User: The target is the DUF2591 domain-containing protein from Xenorhabdus.

Target sequence: MKLKTSELTGQALDWAVAKSIGLPAIVTPFGNLIIKGMEDYTPSTDWAQCGQLIDTYLIELNNHVTSENEVEHWATCMDEYIYGSTALEAACRIVVHVKLGDEIEIPDELVEGV

Starting minibinder: SLSFKQTVEKLKKGEMTMSPEMFNKTYNWVKEYADPLGVTEQEIKNIGDSVPKLIQVLDKIAKDL

This is the structural model for those sequences.
Amino acid sequence: MKLKTSELTGQALDWAVAKSIGLPAIVTPFGNLIIKGMEDYTPSTDWAQCGQLIDTYLIELNNHVTSENEVEHWATCMDEYIYGSTALEAACRIVVHVKLGDEIEIPDELVEGV
Amino acid sequence: SLSFKQTVEKLKKGEMTMSPEMFNKTYNWVKEYADPLGVTEQEIKNIGDSVPKLIQVLDKIAKDL
């Protein structure tokens, strides 16, 4: 299924990050993402894993409080930016965006409700 | 969502069942990814149509991660 990079969440986003950086990720029939030598690759929710991306790609993390008292997050890399519901989601999306572009083919198993 | 290890543990405990459709999908997945998963042709052949044996192969994969 082809999805917009700006809409990637959860395991679909984690898989897209793995693909962006050349990790040999395997999707199980149960919708899990596995990589040999790593128990789980979840950079969209794991600061230690995402921190390696931030350092490697020189990502800037930004945030702002909206008029509804909600926090918006965006990440900047190479004069490009993308929003996320968390700092980690934004950082992961900007990696996918700069490496693979605005749209990516996602295995159907990783797309919720499909 | 559950990790692969957690999913395999539920299957082993009978807390999650494997339909005939899921069995075939999972069997074909093991065959397709046998080399990177470290699964031999003999181990695949030994599964036959046995859900418990397929779960044992999945357990080996999960423990080797």
């Amino acid at each position: 299924m082809k999805l917009k990079t700006s809409e990637l969440t959860g395991q679909a986003l984690d898989w897209a990050v793995a693909k962006s950086i050349g990790l040999p990720a395997i999707v199980t029939p149960f919708g899990n993402l596995i990589i040999k030598g790593m128990e789980d690759y979840t950079p969209s929710t794991d600061w230690a894993q995402c921190g390696q991306l931030i350092d490697t790609y020189l990502i800037e993390l930004n945030n702002h409080v909206t008029s509804e008292n909600e926090v918006e997050h965006w990440a900047t890399c190479m004069d490009e930016y993308i929003y996320g519901s968390t700092a980690l989601e934004a950082a992961c999306r900007i990696v996918v965006h700069v490496k693979l572009g605005d749209e990516i083919e996602i295995p159907d198993e990783l797309v919720e409700g499909v | 969502s559950l990790s692969f290890k957690q999913t395999v543990e539920k299957l082993k405990k009978g807390e999650m069942t494997m339909s005939p459709e899921m069995f075939n999908k999972t069997y074909n997945w093991v065959k397709e990814y046998a080399d990177p998963l470290g699964v031999t042709e003999q181990e695949i052949k030994n599964i036959g149509d046995s859900v418990p044996k397929l779960i044992q192969v999945l357990d080996k994969i999960a423990k080797d991660l």

Reply: Every structure and binding outcome discussed here is a computational prediction, not a measurement.

User: Would W29→Y with L37→F in the binder be considered an affinity-maturing change?

Reply: No, predicted affinity erodes sharply. In the parent sequence, W29 on helix 2 lies against target I26, T28, P29 and I34 and hydrogen-bonds to the V27 backbone, while loop residue L37 touches target I26. The mutant cannot be placed reliably, and either mutation could be responsible.

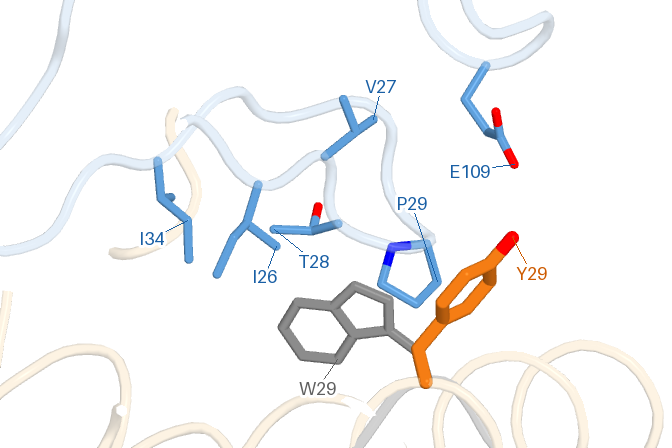
W29→Y is overlaid on the parent pose near target I26, V27, T28, P29 and I34, with the old side chain gray, the new one orange and target residues blue. Dashes in these pictures mark polar contacts in a single prediction; only those that persist from model to model count as bonds in the text.

User: Where does the design with Y33→W and P36→A land relative to the parent sequence?

Reply: Below it in predicted binding. Tryptophan keeps the tyrosine's contact with target I26, but alanine only grazes I26, where proline rested. Losing proline's contact and loop rigidity may contribute.

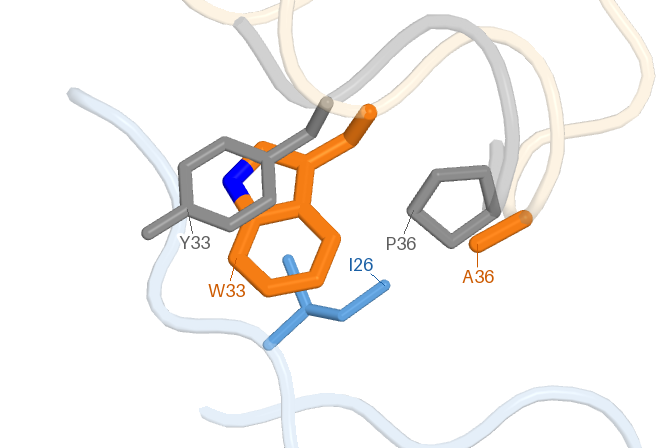
Y33→W and P36→A are shown with target I26.

User: Before I order F4→Q with Y33→K, does it hurt binding?

Reply: Yes, predicted binding suffers badly, and no credible complex emerges. F4 on helix 1 covers target T28, F30, N32 and I34, and Y33 covers target I26. Polar replacements probably suit this largely hydrophobic surface poorly.

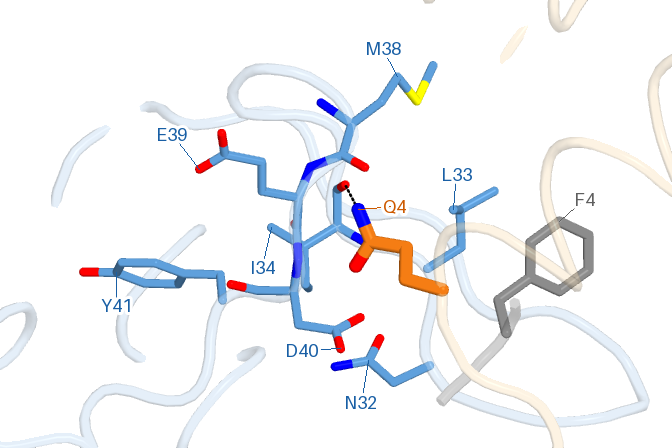
F4→Q is shown with target residues including N32, I34, M38 and D40.

User: Is the effect of S3→T with T26→F positive, negative or null?

Reply: Strongly negative in the predictions, with no dependable pose. S3 only skims target N32 and D40, whereas T26 on helix 2 sits against target P29 and F30. A phenyl ring may be too large there.

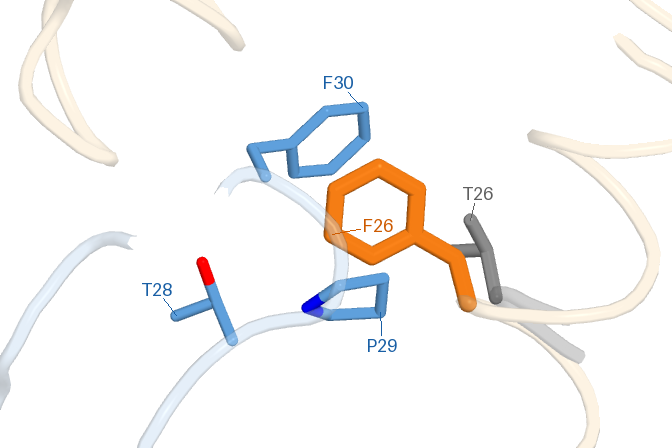
T26→F is overlaid on the parent pose near target T28, P29 and F30.

User: Does S1→T with K5→Q make the binder bind better?

Reply: No, predicted binding stays about the same. Position 1 gives up a faint touch on target Q11, and glutamine loses K5's salt bridge to target E39. That charge pair therefore seems dispensable here.

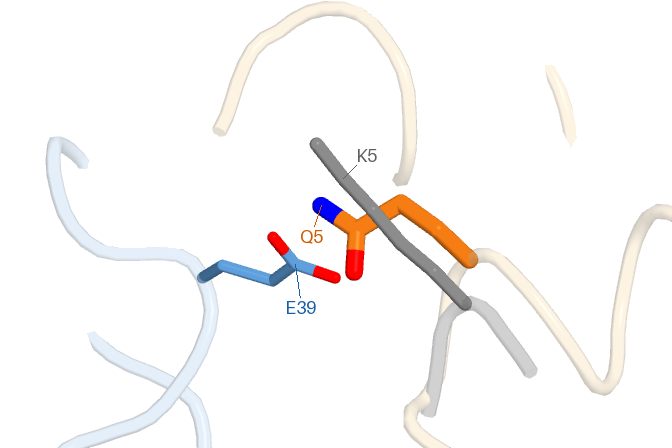
K5→Q is shown with target E39.

User: Give me a call on L2→Q with L37→H: keep, cut or indifferent?

Reply: Indifferent; computed binding is flat, so the parent sequence stays. Position 2 loses its backbone hydrogen bond to target N32, and position 37 leaves target I26. Binder T7 now bonds to N32, and binder M16 and M18 reach target F30, perhaps compensating.

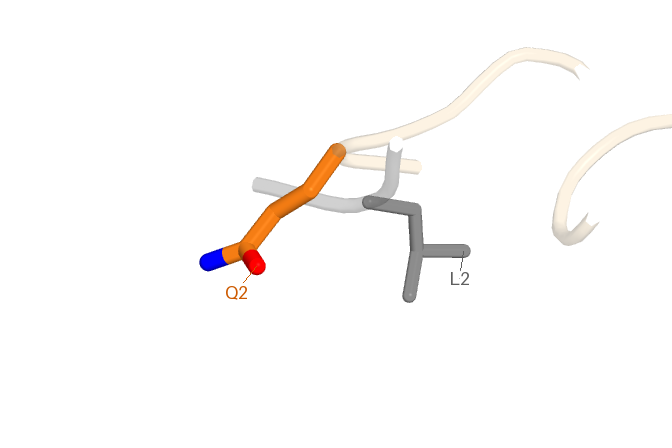
L2→Q is shown, with no target residue close enough to draw.

User: Would F4→K with W29→A mature affinity?

Reply: No, modelled affinity collapses, leaving no trustworthy pose. Both aromatics that cover target T28 and I34 disappear together. Lysine brings charge to a hydrophobic patch, and alanine cannot replace tryptophan's surface or hydrogen bond.

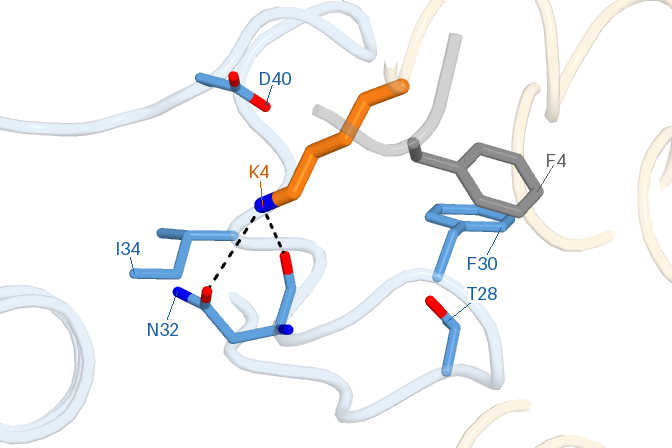
F4→K is shown with target T28, F30, N32, I34 and D40.

User: Where does F4→Q with L58→V land?

Reply: Far below the parent sequence in predicted binding, with no convincing placement. F4 and L58, on helix 4, both contact target F30. Making one polar and the other shorter plausibly uncovers that ring.

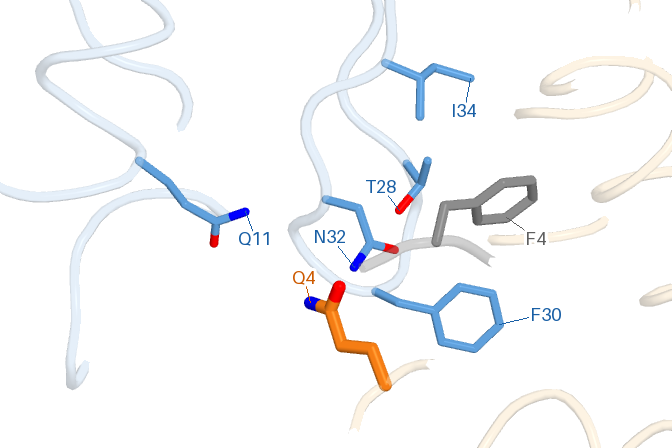
F4→Q is overlaid on the parent pose near target T28, F30, N32 and I34.

User: Would ordering M22→L with W29→Y cost me binding?

Reply: Yes, binding is predicted to suffer. Leucine preserves methionine's contact with target F30. Tyrosine still meets target I26, T28 and P29, but loses I34 and the hydrogen bond to the V27 backbone. That suggests tryptophan's larger ring and NH donor both matter.

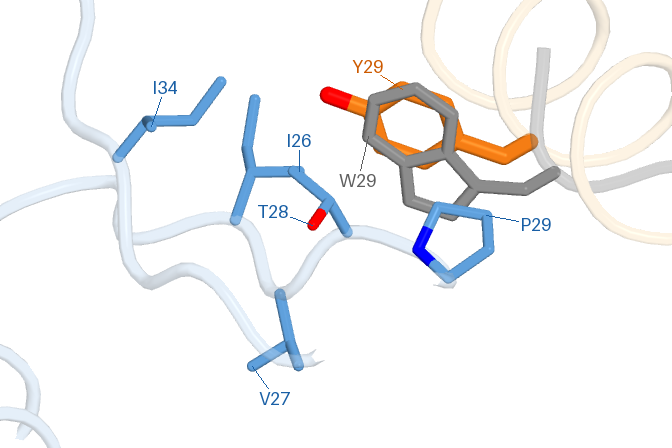
W29→Y is shown with target I26, V27, T28, P29 and I34.

User: Is Y33→M with L37→I positive, negative or null?

Reply: Null, as computed, so neither is kept. Methionine takes over the contact with target I26, while binder I37 and P36 lose theirs. Position 33 apparently needs no aromatic ring, and the following loop seems to contribute little direct grip.

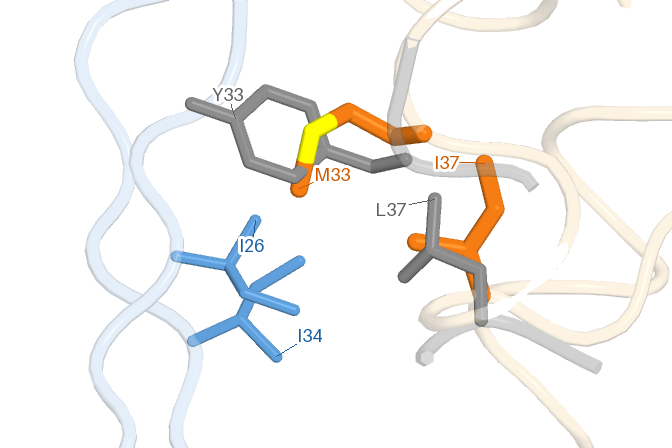
Y33→M and L37→I are shown with target I26 and I34.

User: Does F4→I with L58→F improve binding?

Reply: Yes, predicted binding goes up, and this design becomes the parent sequence. I4 keeps target N32 and I34 but yields T28 and F30, both of which F58 now covers; leucine reached only F30. Binder T7 and the S3 backbone also gain hydrogen bonds to N32. The size changes may be complementary, so neither gets sole credit.

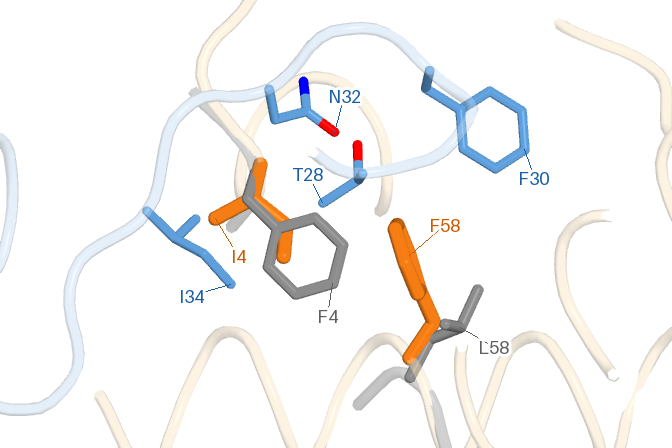
F4→I and L58→F are shown with target T28, F30, N32 and I34.

User: Keep, cut or indifferent on T7→I with A34→S?

Reply: Cut; predicted binding worsens greatly, and the pose becomes unreliable. T7 on helix 1 touches target F30 and bonds to N32 through a hydroxyl that isoleucine lacks. Binder A34 has no lasting target contact, though serine might destabilize helix 2. This design cannot separate those effects.

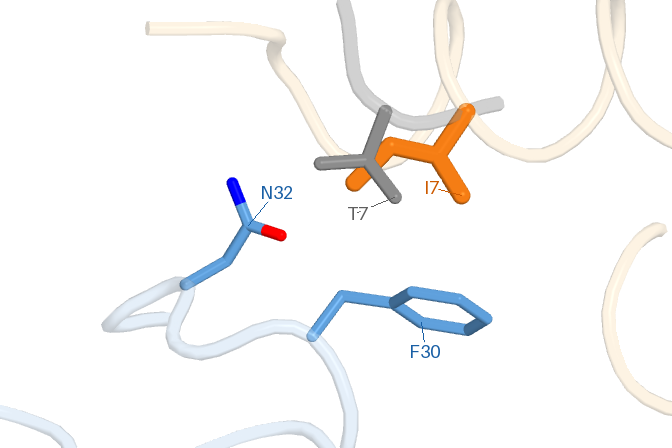
T7→I is shown with target F30 and N32.

User: Would L2→F with W29→D count as affinity maturation?

Reply: No, expected affinity erodes severely. F2 retains the backbone bond to target N32, but D29 merely brushes V27, abandoning the target stretch from I26 to P29. The binder shifts, and F58 leaves target F30. A small, charged side chain is probably a poor substitute for tryptophan.

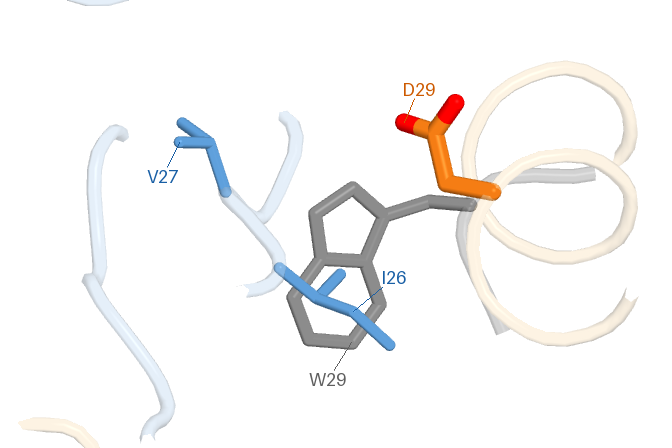
W29→D is shown near target I26 and V27, with the old binder overlaid on the new pose.

User: How does I4→Y with D64→M compare with the parent sequence?

Reply: Its predicted binding falls below. Tyrosine contacts target N32 and I34, as isoleucine does, while position 64 on helix 4 loses its backbone hydrogen bond to target K36. That loss, or crowding between Y4 and binder F58, could explain the drop.

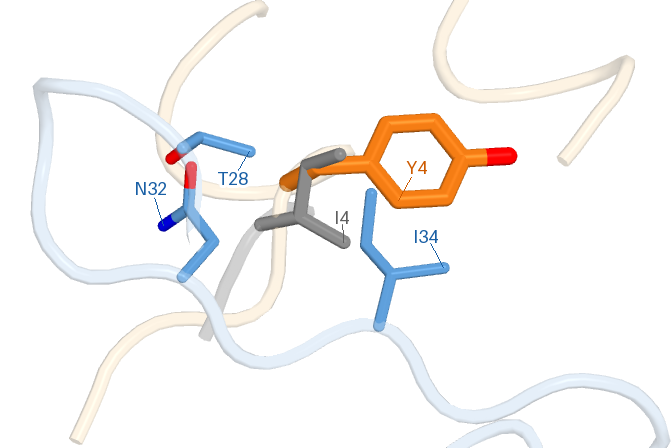
I4→Y is shown with target T28, N32 and I34.

User: Before S3→G with F58→V goes on the order sheet, does it hurt?

Reply: Yes, modelled binding suffers. G3 loses the backbone bond to target N32, and V58 no longer reaches target T28 or F30. Valine is probably too short to bridge the gap.

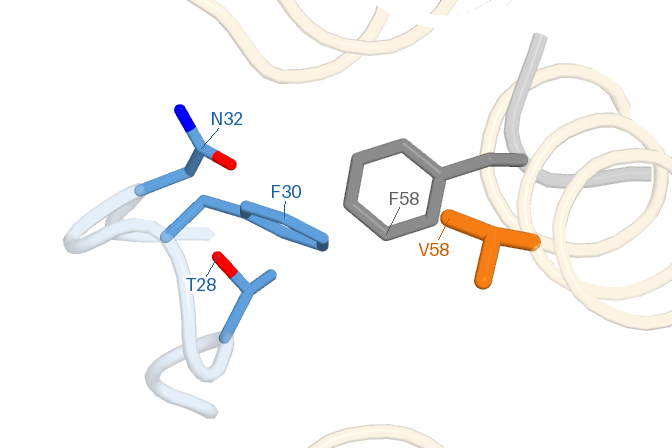
F58→V is shown with target T28, F30 and N32.

User: Is the effect of F58→Y with L65→E positive, negative or null?

Reply: Very negative in the predictions, with no well-defined complex. Tyrosine adds a hydroxyl where F58 meets target T28 and F30, and glutamate puts charge where the terminal L65 meets target I34. Either could be costly to bury.

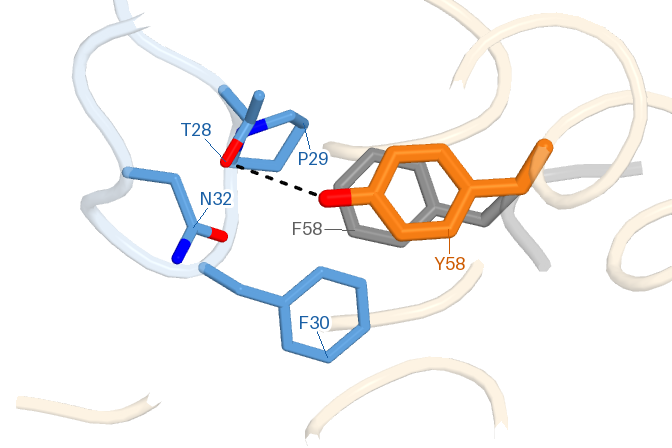
F58→Y is shown with target T28, P29, F30 and N32.

User: Does L2→I with F58→V bind better?

Reply: No, it is predicted to bind much worse. I2 keeps the backbone bond to target N32, but V58 again loses target T28 and F30. The repeat points toward position 58, though the contacts do not clearly explain the steeper fall.

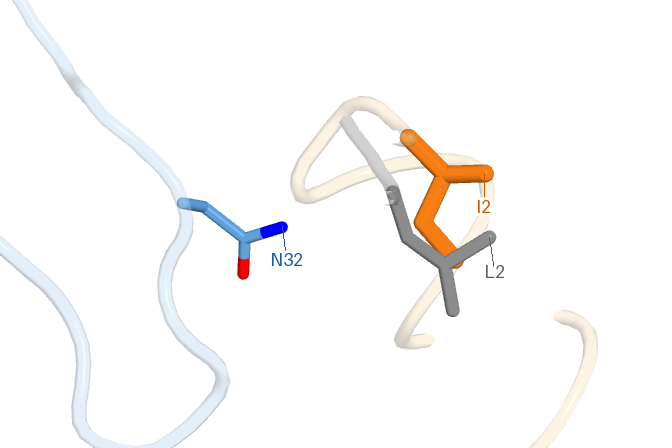
L2→I is shown with target N32.

User: What is your call on Q6→E with T7→I?

Reply: Keep; predicted binding improves greatly, making this the parent sequence. Position 6 has no stable target contact before or after. I7 keeps target F30 and gives up the N32 hydrogen bond. The binder shifts, letting I4 reach target T28 and F30 and bond through its backbone to D40. Tighter hydrophobic packing may explain the gain, but T7→I fared badly alongside A34→S, so its partner mutation evidently matters.

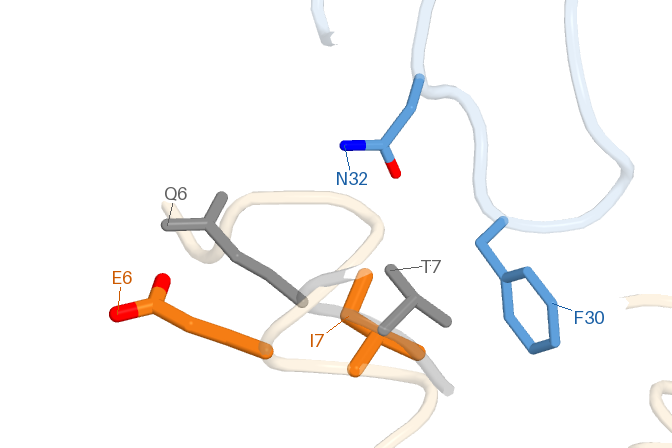
Q6→E and T7→I are shown with target F30 and N32, with the old binder overlaid on the new pose.

User: Would V8→A with L11→F be affinity-maturing?

Reply: No, computed affinity drops steeply. Alanine loses V8's contact with target M38. F11 touches target F30, as leucine does, but binder I4 loses T28, F30 and its bond to D40. Helix 1 probably sits less snugly, and a new salt bridge from binder K25 to target E109 does not make up for it.

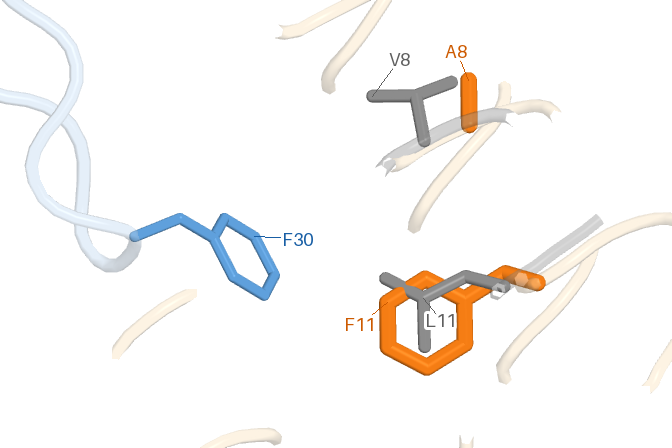
V8→A and L11→F are shown with target F30, with the old binder overlaid on the new pose.

User: Which design is best overall?

Reply: The one carrying F4→I, Q6→E, T7→I and L58→F. It has a confidently modelled interface and is predicted to bind far better than the start.

Final sequence: SLSIKEIVEKLKKGEMTMSPEMFNKTYNWVKEYADPLGVTEQEIKNIGDSVPKLIQVFDKIAKDL

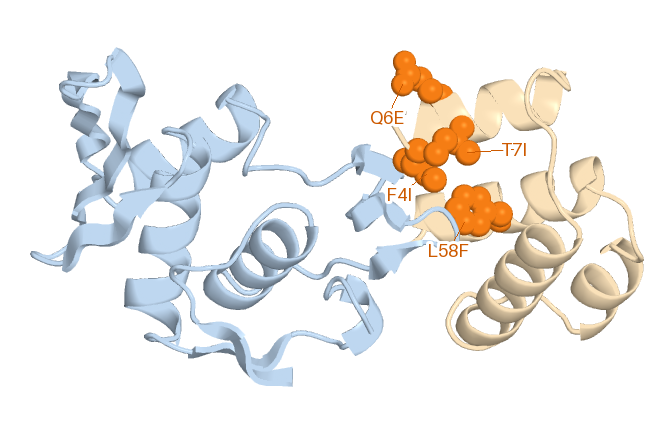
The final complex shows the target in pale blue, the binder in pale orange and the mutated side chains as orange spheres.

User: What does this target want from a binder?

Reply: The predictions favor hydrophobic coverage of target I26, T28, P29, F30, I34 and M38. Binder I4, I7, L11, M18, M22 and F58 surround F30, with I4 and V8 reaching M38 and L65 covering I34. They favor isoleucine at 4 paired with phenylalanine at 58, isoleucine at 7 paired with glutamate at 6, and tryptophan at 29, which both covers the target and bonds to its V27 backbone. Binder positions 1, 2, 5, 33 and 37 tolerate some changes.

They disfavor designs with glutamine, lysine or tyrosine at 4, anything smaller at 29, valine or tyrosine at 58, phenylalanine at 11 or 26, alanine at 8, serine at 34 or charge at 65. Every mutation comes in a pair, so each individual preference remains an inference.